The target was a stress responsive alpha-beta barrel domain-containing protein from Flavobacteriaceae.

Target sequence: MMLHTVVFKLKYEKESPKESQFFNEVSKLSLIPGVLNFKIFRQTSNKNDFDYCLSMKFETIKEYENYNNNPIHVHFVETYWVNYVEKFLELDYESY

Starting antibody Fv, with VH and VL each numbered sequentially: VH: DVQLQESGPSLVKPSQTLSLTCSVTGDSIDNDGWSWIRKFPGNRLEYMGYVFQGRLTYYNPSLKSRISITRDTSKNQYYLDLNSVTTEDTATYYCANVKLKYWGQGTLVTVSA VL: DIVLTQSPATLSVTPGNSVSLSCRASQSIDDFLHWYQQKSHESPRLLIKAADERASGIPSRFSGSGSGTDFTLSINSVETEDFGMYFCQQGYTLPPTFGGGTKLEIK

This is the structural model for those sequences.
Amino acid sequence: MMLHTVVFKLKYEKESPKESQFFNEVSKLSLIPGVLNFKIFRQTSNKNDFDYCLSMKFETIKEYENYNNNPIHVHFVETYWVNYVEKFLELDYESY
Amino acid sequence: DVQLQESGPSLVKPSQTLSLTCSVTGDSIDNDGWSWIRKFPGNRLEYMGYVFQGRLTYYNPSLKSRISITRDTSKNQYYLDLNSVTTEDTATYYCANVKLKYWGQGTLVTVSA
Amino acid sequence: DIVLTQSPATLSVTPGNSVSLSCRASQSIDDFLHWYQQKSHESPRLLIKAADERASGIPSRFSGSGSGTDFTLSINSVETEDFGMYFCQQGYTLPPTFGGGTKLEIK
Repeated sequence: MMLHTVVFKLKYEKESPKESQFFNEVSKLSLIPGVLNFKIFRQTSNKNDFDYCLSMKFETIKEYENYNNNPIHVHFVETYWVNYVEKFLELDYESY
Repeated sequence: DVQLQESGPSLVKPSQTLSLTCSVTGDSIDNDGWSWIRKFPGNRLEYMGYVFQGRLTYYNPSLKSRISITRDTSKNQYYLDLNSVTTEDTATYYCANVKLKYWGQGTLVTVSA
Repeated sequence: DIVLTQSPATLSVTPGNSVSLSCRASQSIDDFLHWYQQKSHESPRLLIKAADERASGIPSRFSGSGSGTDFTLSINSVETEDFGMYFCQQGYTLPPTFGGGTKLEIK
């Protein structure tokens, strides 16, 4: 079981049309085979400058690799992630 | 065990809005995305769209001016509204999770004058 | 939209014989092709995911193969409970699309 997370900040203002478009496109990632418990979170801590988190689980590293190469994911990265995200940090976990 | 059950009218008049409810049990609707699919006479299946966390949605371009999918976390339900129906919207309507693993039993909706 | 063409439209078979059902995609969809069974008055049931992976609880007589544009569902030694409709579905692009179905019926 792999927990894949990314914390990030967008280039656009909160609640702007560009932000709404971005998150509608993010939701399409939930359709990709192998993605489990897909969730979007807002930041509540003042201890860092990231505004959002995406979180999902995979049963195996193979399922994560399939997700990473899926055309829905590739299109999202090339069209939206690269252009809309100001900064991010990927945080991937396995069970303790 | 996740279970889905459609409910709503079985007969709708042309030009009206078709409104359906899907009741989800066995999991919170916050833990997945939720879809509507329909099966026309003649066995053609069409993916209509989904709702995801908050108001995040996808609608099939063939329907996007007429379709709305919403959810109510407190009732653990999600909804389909299809505006301005015609007899061509007669179909069996299914709710399902976004990966199409869990399906409801389907409800036949007839659009007739 | 990606068009999935299933053939044959109807397949008549005597129980105990083996059959193959075809699904052809209008463009490459890698292995993102799923197979469903739907019996009369029932909801679709997932049989095969990702071209060749049997879903949980599906008997081993069902198998899938193919990649790219050409996919096959094989049923070894058809049983009476296997008669019904079979649909392929692509999860490669939005919207997800379905084939027109193959009806498997008793000969």

All structures and binding effects described here were predicted by computation, and none was measured.

## Step 1: VH Q53L/V98A

In the starting design, the first reference, VH Q53 packed against target I40 and hydrogen-bonded to its backbone, while VH V98 lay against target S30 and L31. With both mutated, the antibody was expected to be a weaker binder. No reliable pose emerged, so any cost of losing the glutamine's hydrogen bond remained conjecture.

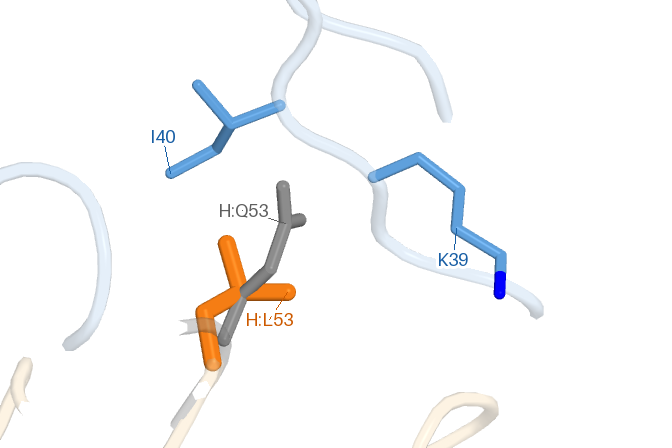
VH Q53L near target K39 and I40, with the old side chain in gray, the new one in orange and target residues in blue. Each close-up shows one of several predicted models, with close polar atoms joined by dashes; some don't hold up in repeat predictions, and the text doesn't count them.

## Step 2: VH T57W and VL L94P

VH T57 made a backbone hydrogen bond to target N24, and VL L94 touched target K28 and L31. A much weaker binder was predicted. The complex could not be modelled with confidence, though a bulky tryptophan or a rigid proline could each distort a loop.

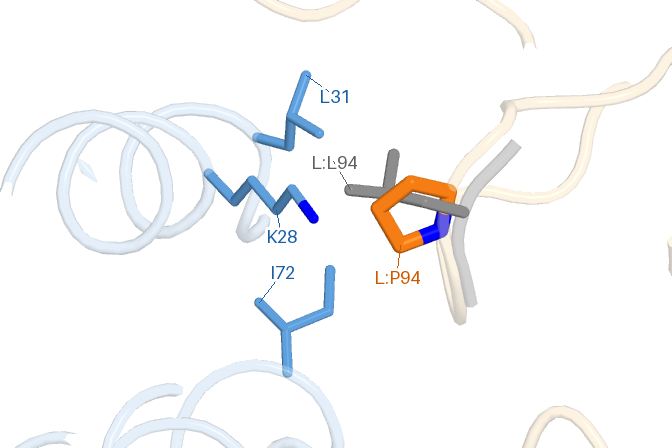
VL L94P near target K28, L31 and I72.

## Step 3: VL Y92F/L94P

VL Y92 rested on target P71, and VL L94 on target K28 and L31. This pair was expected to make a weaker binder. The pose was again uncertain, and the shared proline was a plausible but unproven cause.

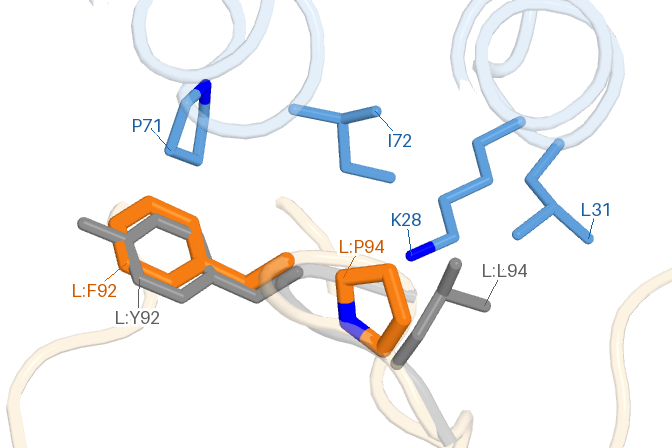
VL Y92F/L94P near target K28, L31, P71 and I72.

## Step 4: VH V98N

VH V98, in CDR-H3, offered only a nonpolar surface to target S30 and L31. Asparagine there was expected to give a much stronger binder, and this design became the reference. VH N98 still touched target L31 and added a hydrogen bond to target S30, although VH K99 lost its bond to that serine's backbone. A compact polar side chain probably suited this partly polar spot.

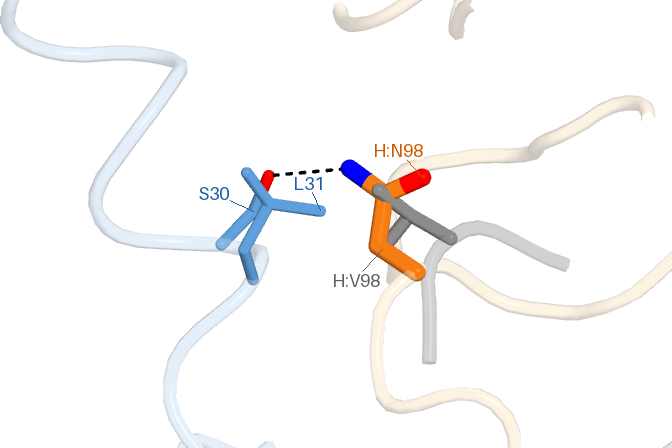
VH V98N beside target S30 and L31.

## Step 5: VL D31E/G91Q/Y92W

VL D31 had no stable contact, VL G91 grazed target N70 and I72, and VL Y92 lay on target P71. The triple mutant, expected to be a stronger binder, took over as the reference. VL E31 hydrogen-bonded to target N66, and VL Q91 to the backbone of target L31. VL W92 covered target N70 and P71, its backbone bonding to the former. Longer side chains seemed to bridge gaps, but their contributions could not be separated.

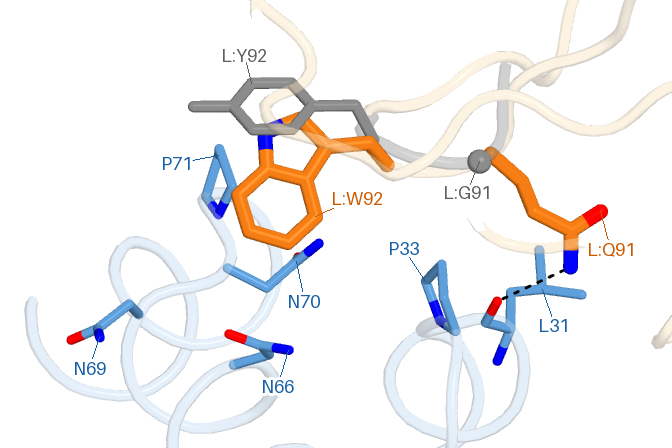
VL G91Q/Y92W near target L31, P33, N70 and P71, with the old binder laid onto the new pose.

## Step 6: VL F32I/E53Q/L94F

VL F32 touched target P33 and N66, VL E53 sat near the like-charged target E63, and VL L94 now met target K28 and I72. The result was expected to be a comparable binder, and the reference stayed. The charge pairing disappeared and VL F94 added target L31, but VL I32 lost target N66 and VL T93 left target P71. Gains and losses may have cancelled.

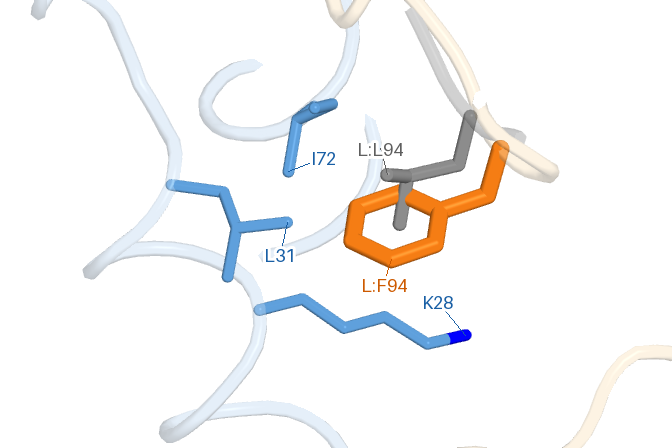
VL L94F near target K28, L31 and I72.

## Step 7: VH F52W/L56Y and VL K49Y

VH F52 packed on target S27, S30, F38 and I40, and VH L56 on target F23, N24 and S27. The framework residue VL K49 had no lasting contact. Predictions pointed to a much weaker binder. VH W52 added target V26, VH Y56 traded target S27 for S20, and VL Y49 brushed target E63, while VH Y58 lost target K28. These contacts did not explain so large a drop.

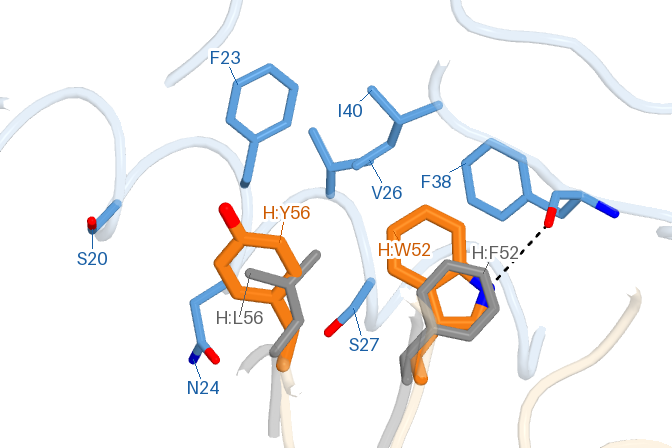
VH F52W/L56Y near target S20, F23, V26, S27, F38 and I40.

## Step 8: VH L56W and VL F32Y

VH L56 lay along target helix residues F23, N24 and S27, and VL F32 against target P33 and N66. Together the mutations were expected to yield a stronger binder, which became the reference. VH W56 spanned target S20, F23 and N24, while VL Y32 kept its packing and hydrogen-bonded to target N66. VH K99 also gained a bond to the target I32 backbone. A broader ring and an added hydroxyl may both have helped.

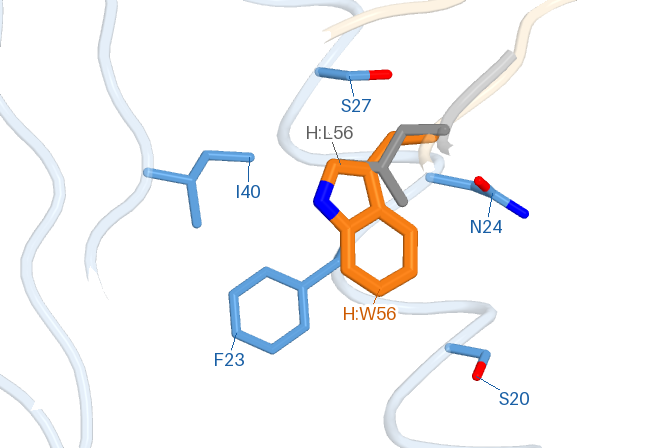
VH L56W near target S20, F23, N24 and S27.

## Step 9: VH W56K/K99N and VL Y32S

VH W56 covered target S20, F23 and N24, and VL Y32 engaged target P33 and N66. VH K99 bonded to the backbone of target S30, I32 and V35. Replacing all three was expected to leave a much weaker binder. VH K56 and VL S32 held no stable contacts, and VH N99 only skimmed target L36. Asparagine was probably too short to replace lysine's amine among the backbone carbonyls, and two aromatic surfaces had gone as well.

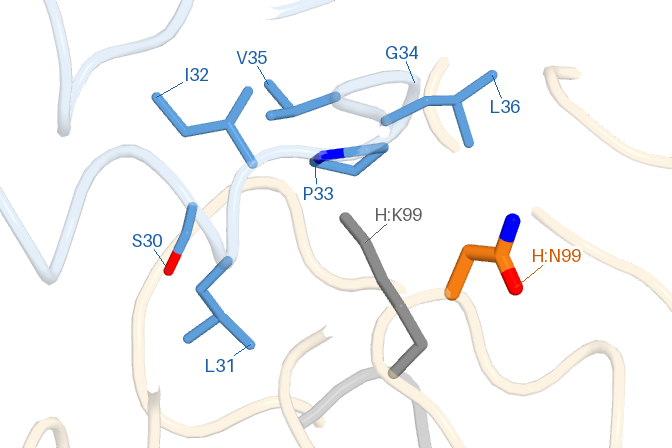
VH K99N near target S30, I32, V35 and L36.

## Step 10: VH Q53M/W56L and VL E31D

VH Q53 bonded to the target I40 backbone, VH W56 lay over target S20, F23 and N24, and VL E31 now formed a salt bridge with target K62. The variant was expected to be a much weaker binder. VH M53 packed on target K39 and I40 without the hydrogen bond, and VH L56 touched target S27 instead of S20. VL D31 lost the salt bridge, suggesting that the right charge also needed enough reach.

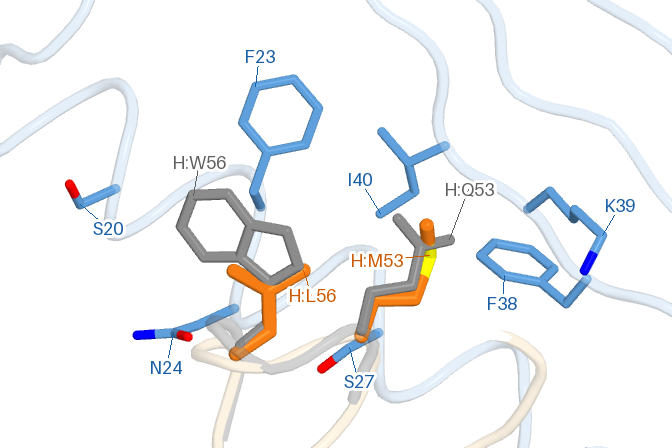
VH Q53M/W56L near target S20, F23, S27, K39 and I40.

## Step 11: VH N31T/T57N

VH N31 and T57 used their backbones to hydrogen-bond to target K39 and N24, respectively. Modelling indicated a weaker binder. VH N57 preserved its bond, whereas VH T31 merely packed on target N37 and K39. VH D32 gained bonds to target N37 and F38, but VH K99 lost target I32. The new contacts apparently did not compensate.

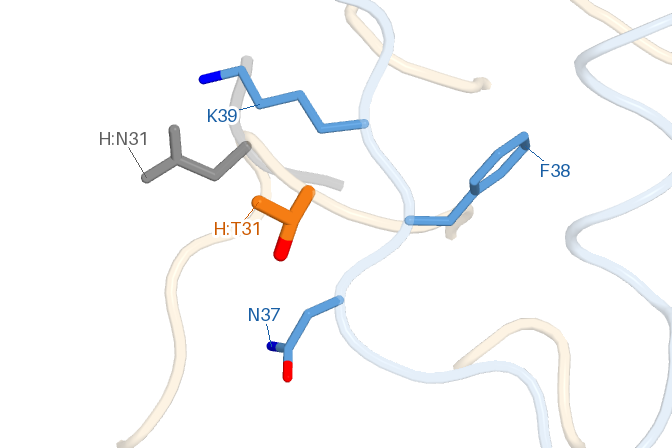
VH N31T near target N37, F38 and K39.

## Step 12: VH Y50Q and VL E31D/L94Y

VH Y50 hydrogen-bonded to target S27 and the backbone of S27 and K28, and packed on target S27 and L31. VL E31 paired with target K62, and VL L94 touched target K28 and I72. This combination was expected to be a much weaker binder. VH Q50 kept only the bond to the target S27 backbone, the salt bridge vanished, and VL Y94 exchanged target I72 for L31. Glutamine likely could not match tyrosine's mix of packing and bonding.

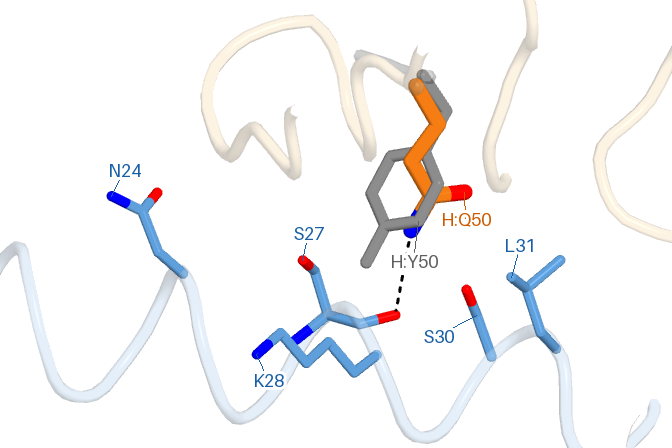
VH Y50Q near target S27, K28 and L31.

## Step 13: VH Y58D and VL Q91S

VH Y58 leaned on target K28, and VL Q91 bonded to the target L31 backbone. The prediction was for a weaker binder. VH D58 formed a salt bridge with target K28, but VL S91 only packed on target P33, and VL Y32 lost target N66. An exposed ion pair may have been too little to repay these losses.

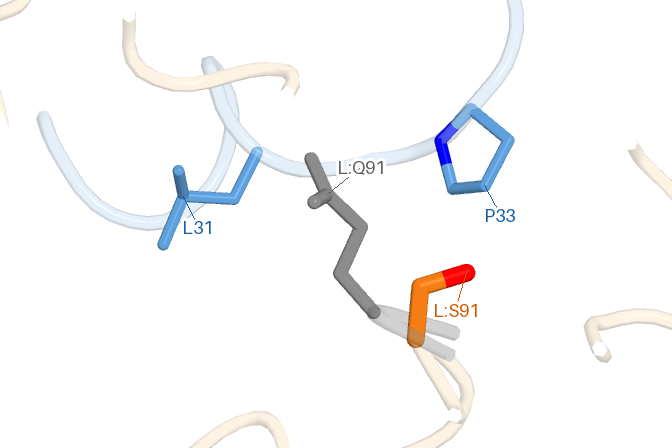
VL Q91S near target L31 and P33.

## Step 14: VH N98Y

In the current reference, VH N98 touched target L31 without its earlier bond to target S30. This single mutation was expected to produce a much weaker binder. VH Y98 packed on both residues, so lost contacts were not the explanation. The ring was possibly too bulky for a site where compact asparagine did best.

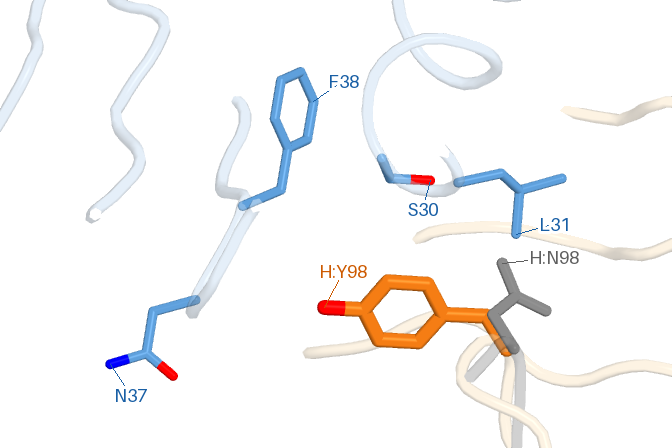
VH N98Y near target S30, L31, N37 and F38.

## Step 15: VH R55F and VL Y32F/L94Y

VH R55 sat near the like-charged target R42, VL Y32 bonded to target N66, and VL L94 met target K28 and I72. A much weaker binder was expected from these mutations. VH F55 removed the charge pairing but found no partner, and VL Y94 added target L31 and a bond to the target K28 backbone. VL F32 and W92 lacked the bonds to target N66 and N70, which perhaps mattered more.

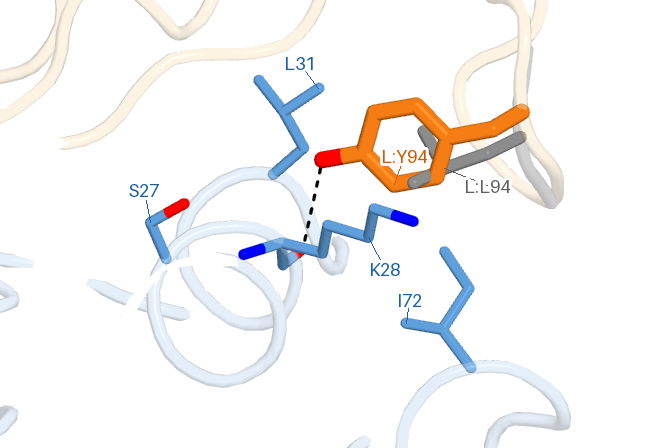
VL L94Y near target S27, K28, L31 and I72.

## Step 16: VL E31Y/W92N/T93F

VL E31 paired with target K62, VL W92 covered target P33, N70 and P71, and VL T93 touched target P71. The mutant was expected to be a weaker binder. VL Y31 barely reached target N66, VL N92 kept only target P71, and VL F93 had no stable contact. Losing both the salt bridge and the broad ring was the likely cost.

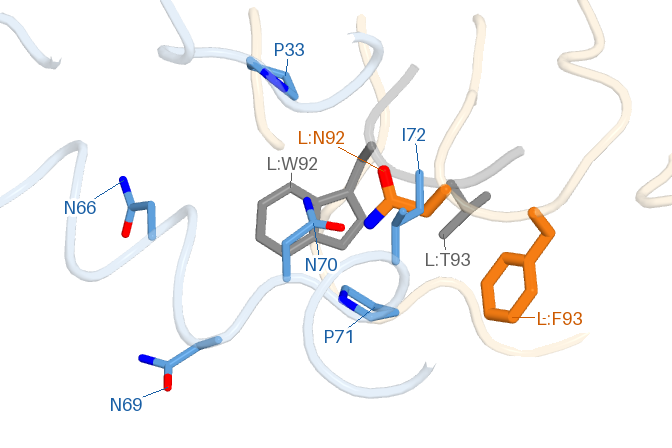
VL W92N/T93F near target P33, N70 and P71.

## Step 17: VH W56I

VH W56 stretched across target S20, F23 and N24. Isoleucine alone was expected to make the antibody a much weaker binder. VH I56 retained only target F23, and the bonds from VH N31 to target K39 and VH K99 to target I32 disappeared. This isolated mutation suggested that the helix wanted a broad surface as well as a hydrophobic one.

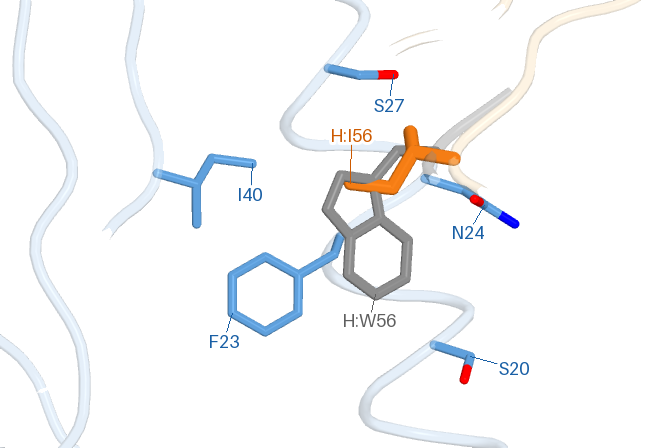
VH W56I near target S20, F23 and N24.

## Step 18: VH Y50S/W56I and VL Q91M

VH Y50 engaged target S27, K28 and L31, VH W56 covered target S20, F23 and N24, and VL Q91 bonded to the target L31 backbone. The outcome was a design expected to be a much weaker binder. VH S50 scarcely touched target L31, VH I56 missed target S20, and VL M91 packed on target L31 and P33 without bonding. VH F52 also left target F38 and I40. Since VH W56I was already costly alone, the other mutations' shares were unclear.

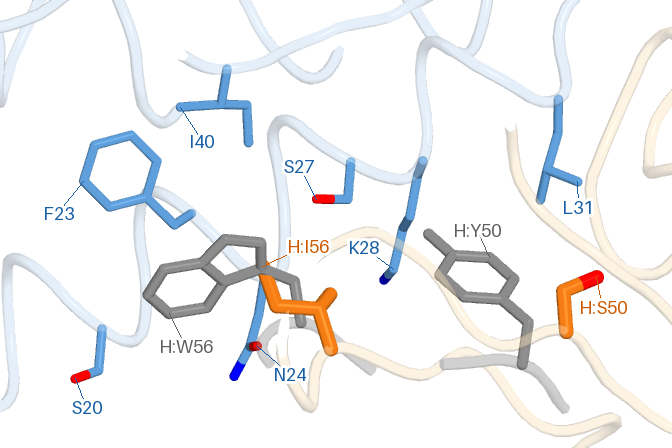
VH Y50S/W56I near target S20, F23, S27, K28 and L31.

## What the predictions favored

The best design came from step 8 and carried VH L56W/V98N and VL D31E/F32Y/G91Q/Y92W. It had a confidently modelled interface and was expected to be a much stronger binder than the start.

Final sequence: VH: DVQLQESGPSLVKPSQTLSLTCSVTGDSIDNDGWSWIRKFPGNRLEYMGYVFQGRWTYYNPSLKSRISITRDTSKNQYYLDLNSVTTEDTATYYCANNKLKYWGQGTLVTVSA VL: DIVLTQSPATLSVTPGNSVSLSCRASQSIDEYLHWYQQKSHESPRLLIKAADERASGIPSRFSGSGSGTDFTLSINSVETEDFGMYFCQQQWTLPPTFGGGTKLEIK

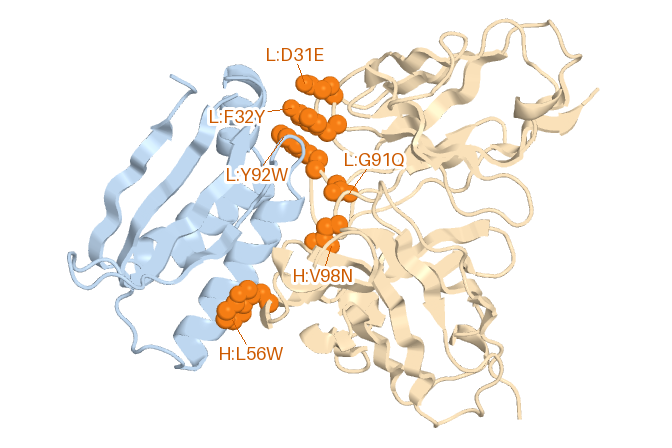
The final complex, with the target in pale blue, the binder in pale orange and side chains that differ from the start as orange spheres.

The predictions favored aromatic cover along the target helix from S20 to L31, supplied by VH Y50, F52 and W56. They also favored polar side chains able to reach exposed target backbone: VH K99 at S30, I32 and V35, VH Q53 at I40, and VL Q91 at L31. Around target K62 to P71, the preferred set was the long acidic VL E31, the hydroxyl-bearing ring of VL Y32 and the broad VL W92.

Single mutations gave the firmest evidence, favoring compact polar asparagine over valine or tyrosine at VH 98, and tryptophan over isoleucine at VH 56. Combined mutations argued more tentatively against proline at VL 94, tryptophan at VH 52, and shortening or removing the polar groups that reached the target. Extra contacts or relief of like-charge pairs did not ensure stronger predicted binding.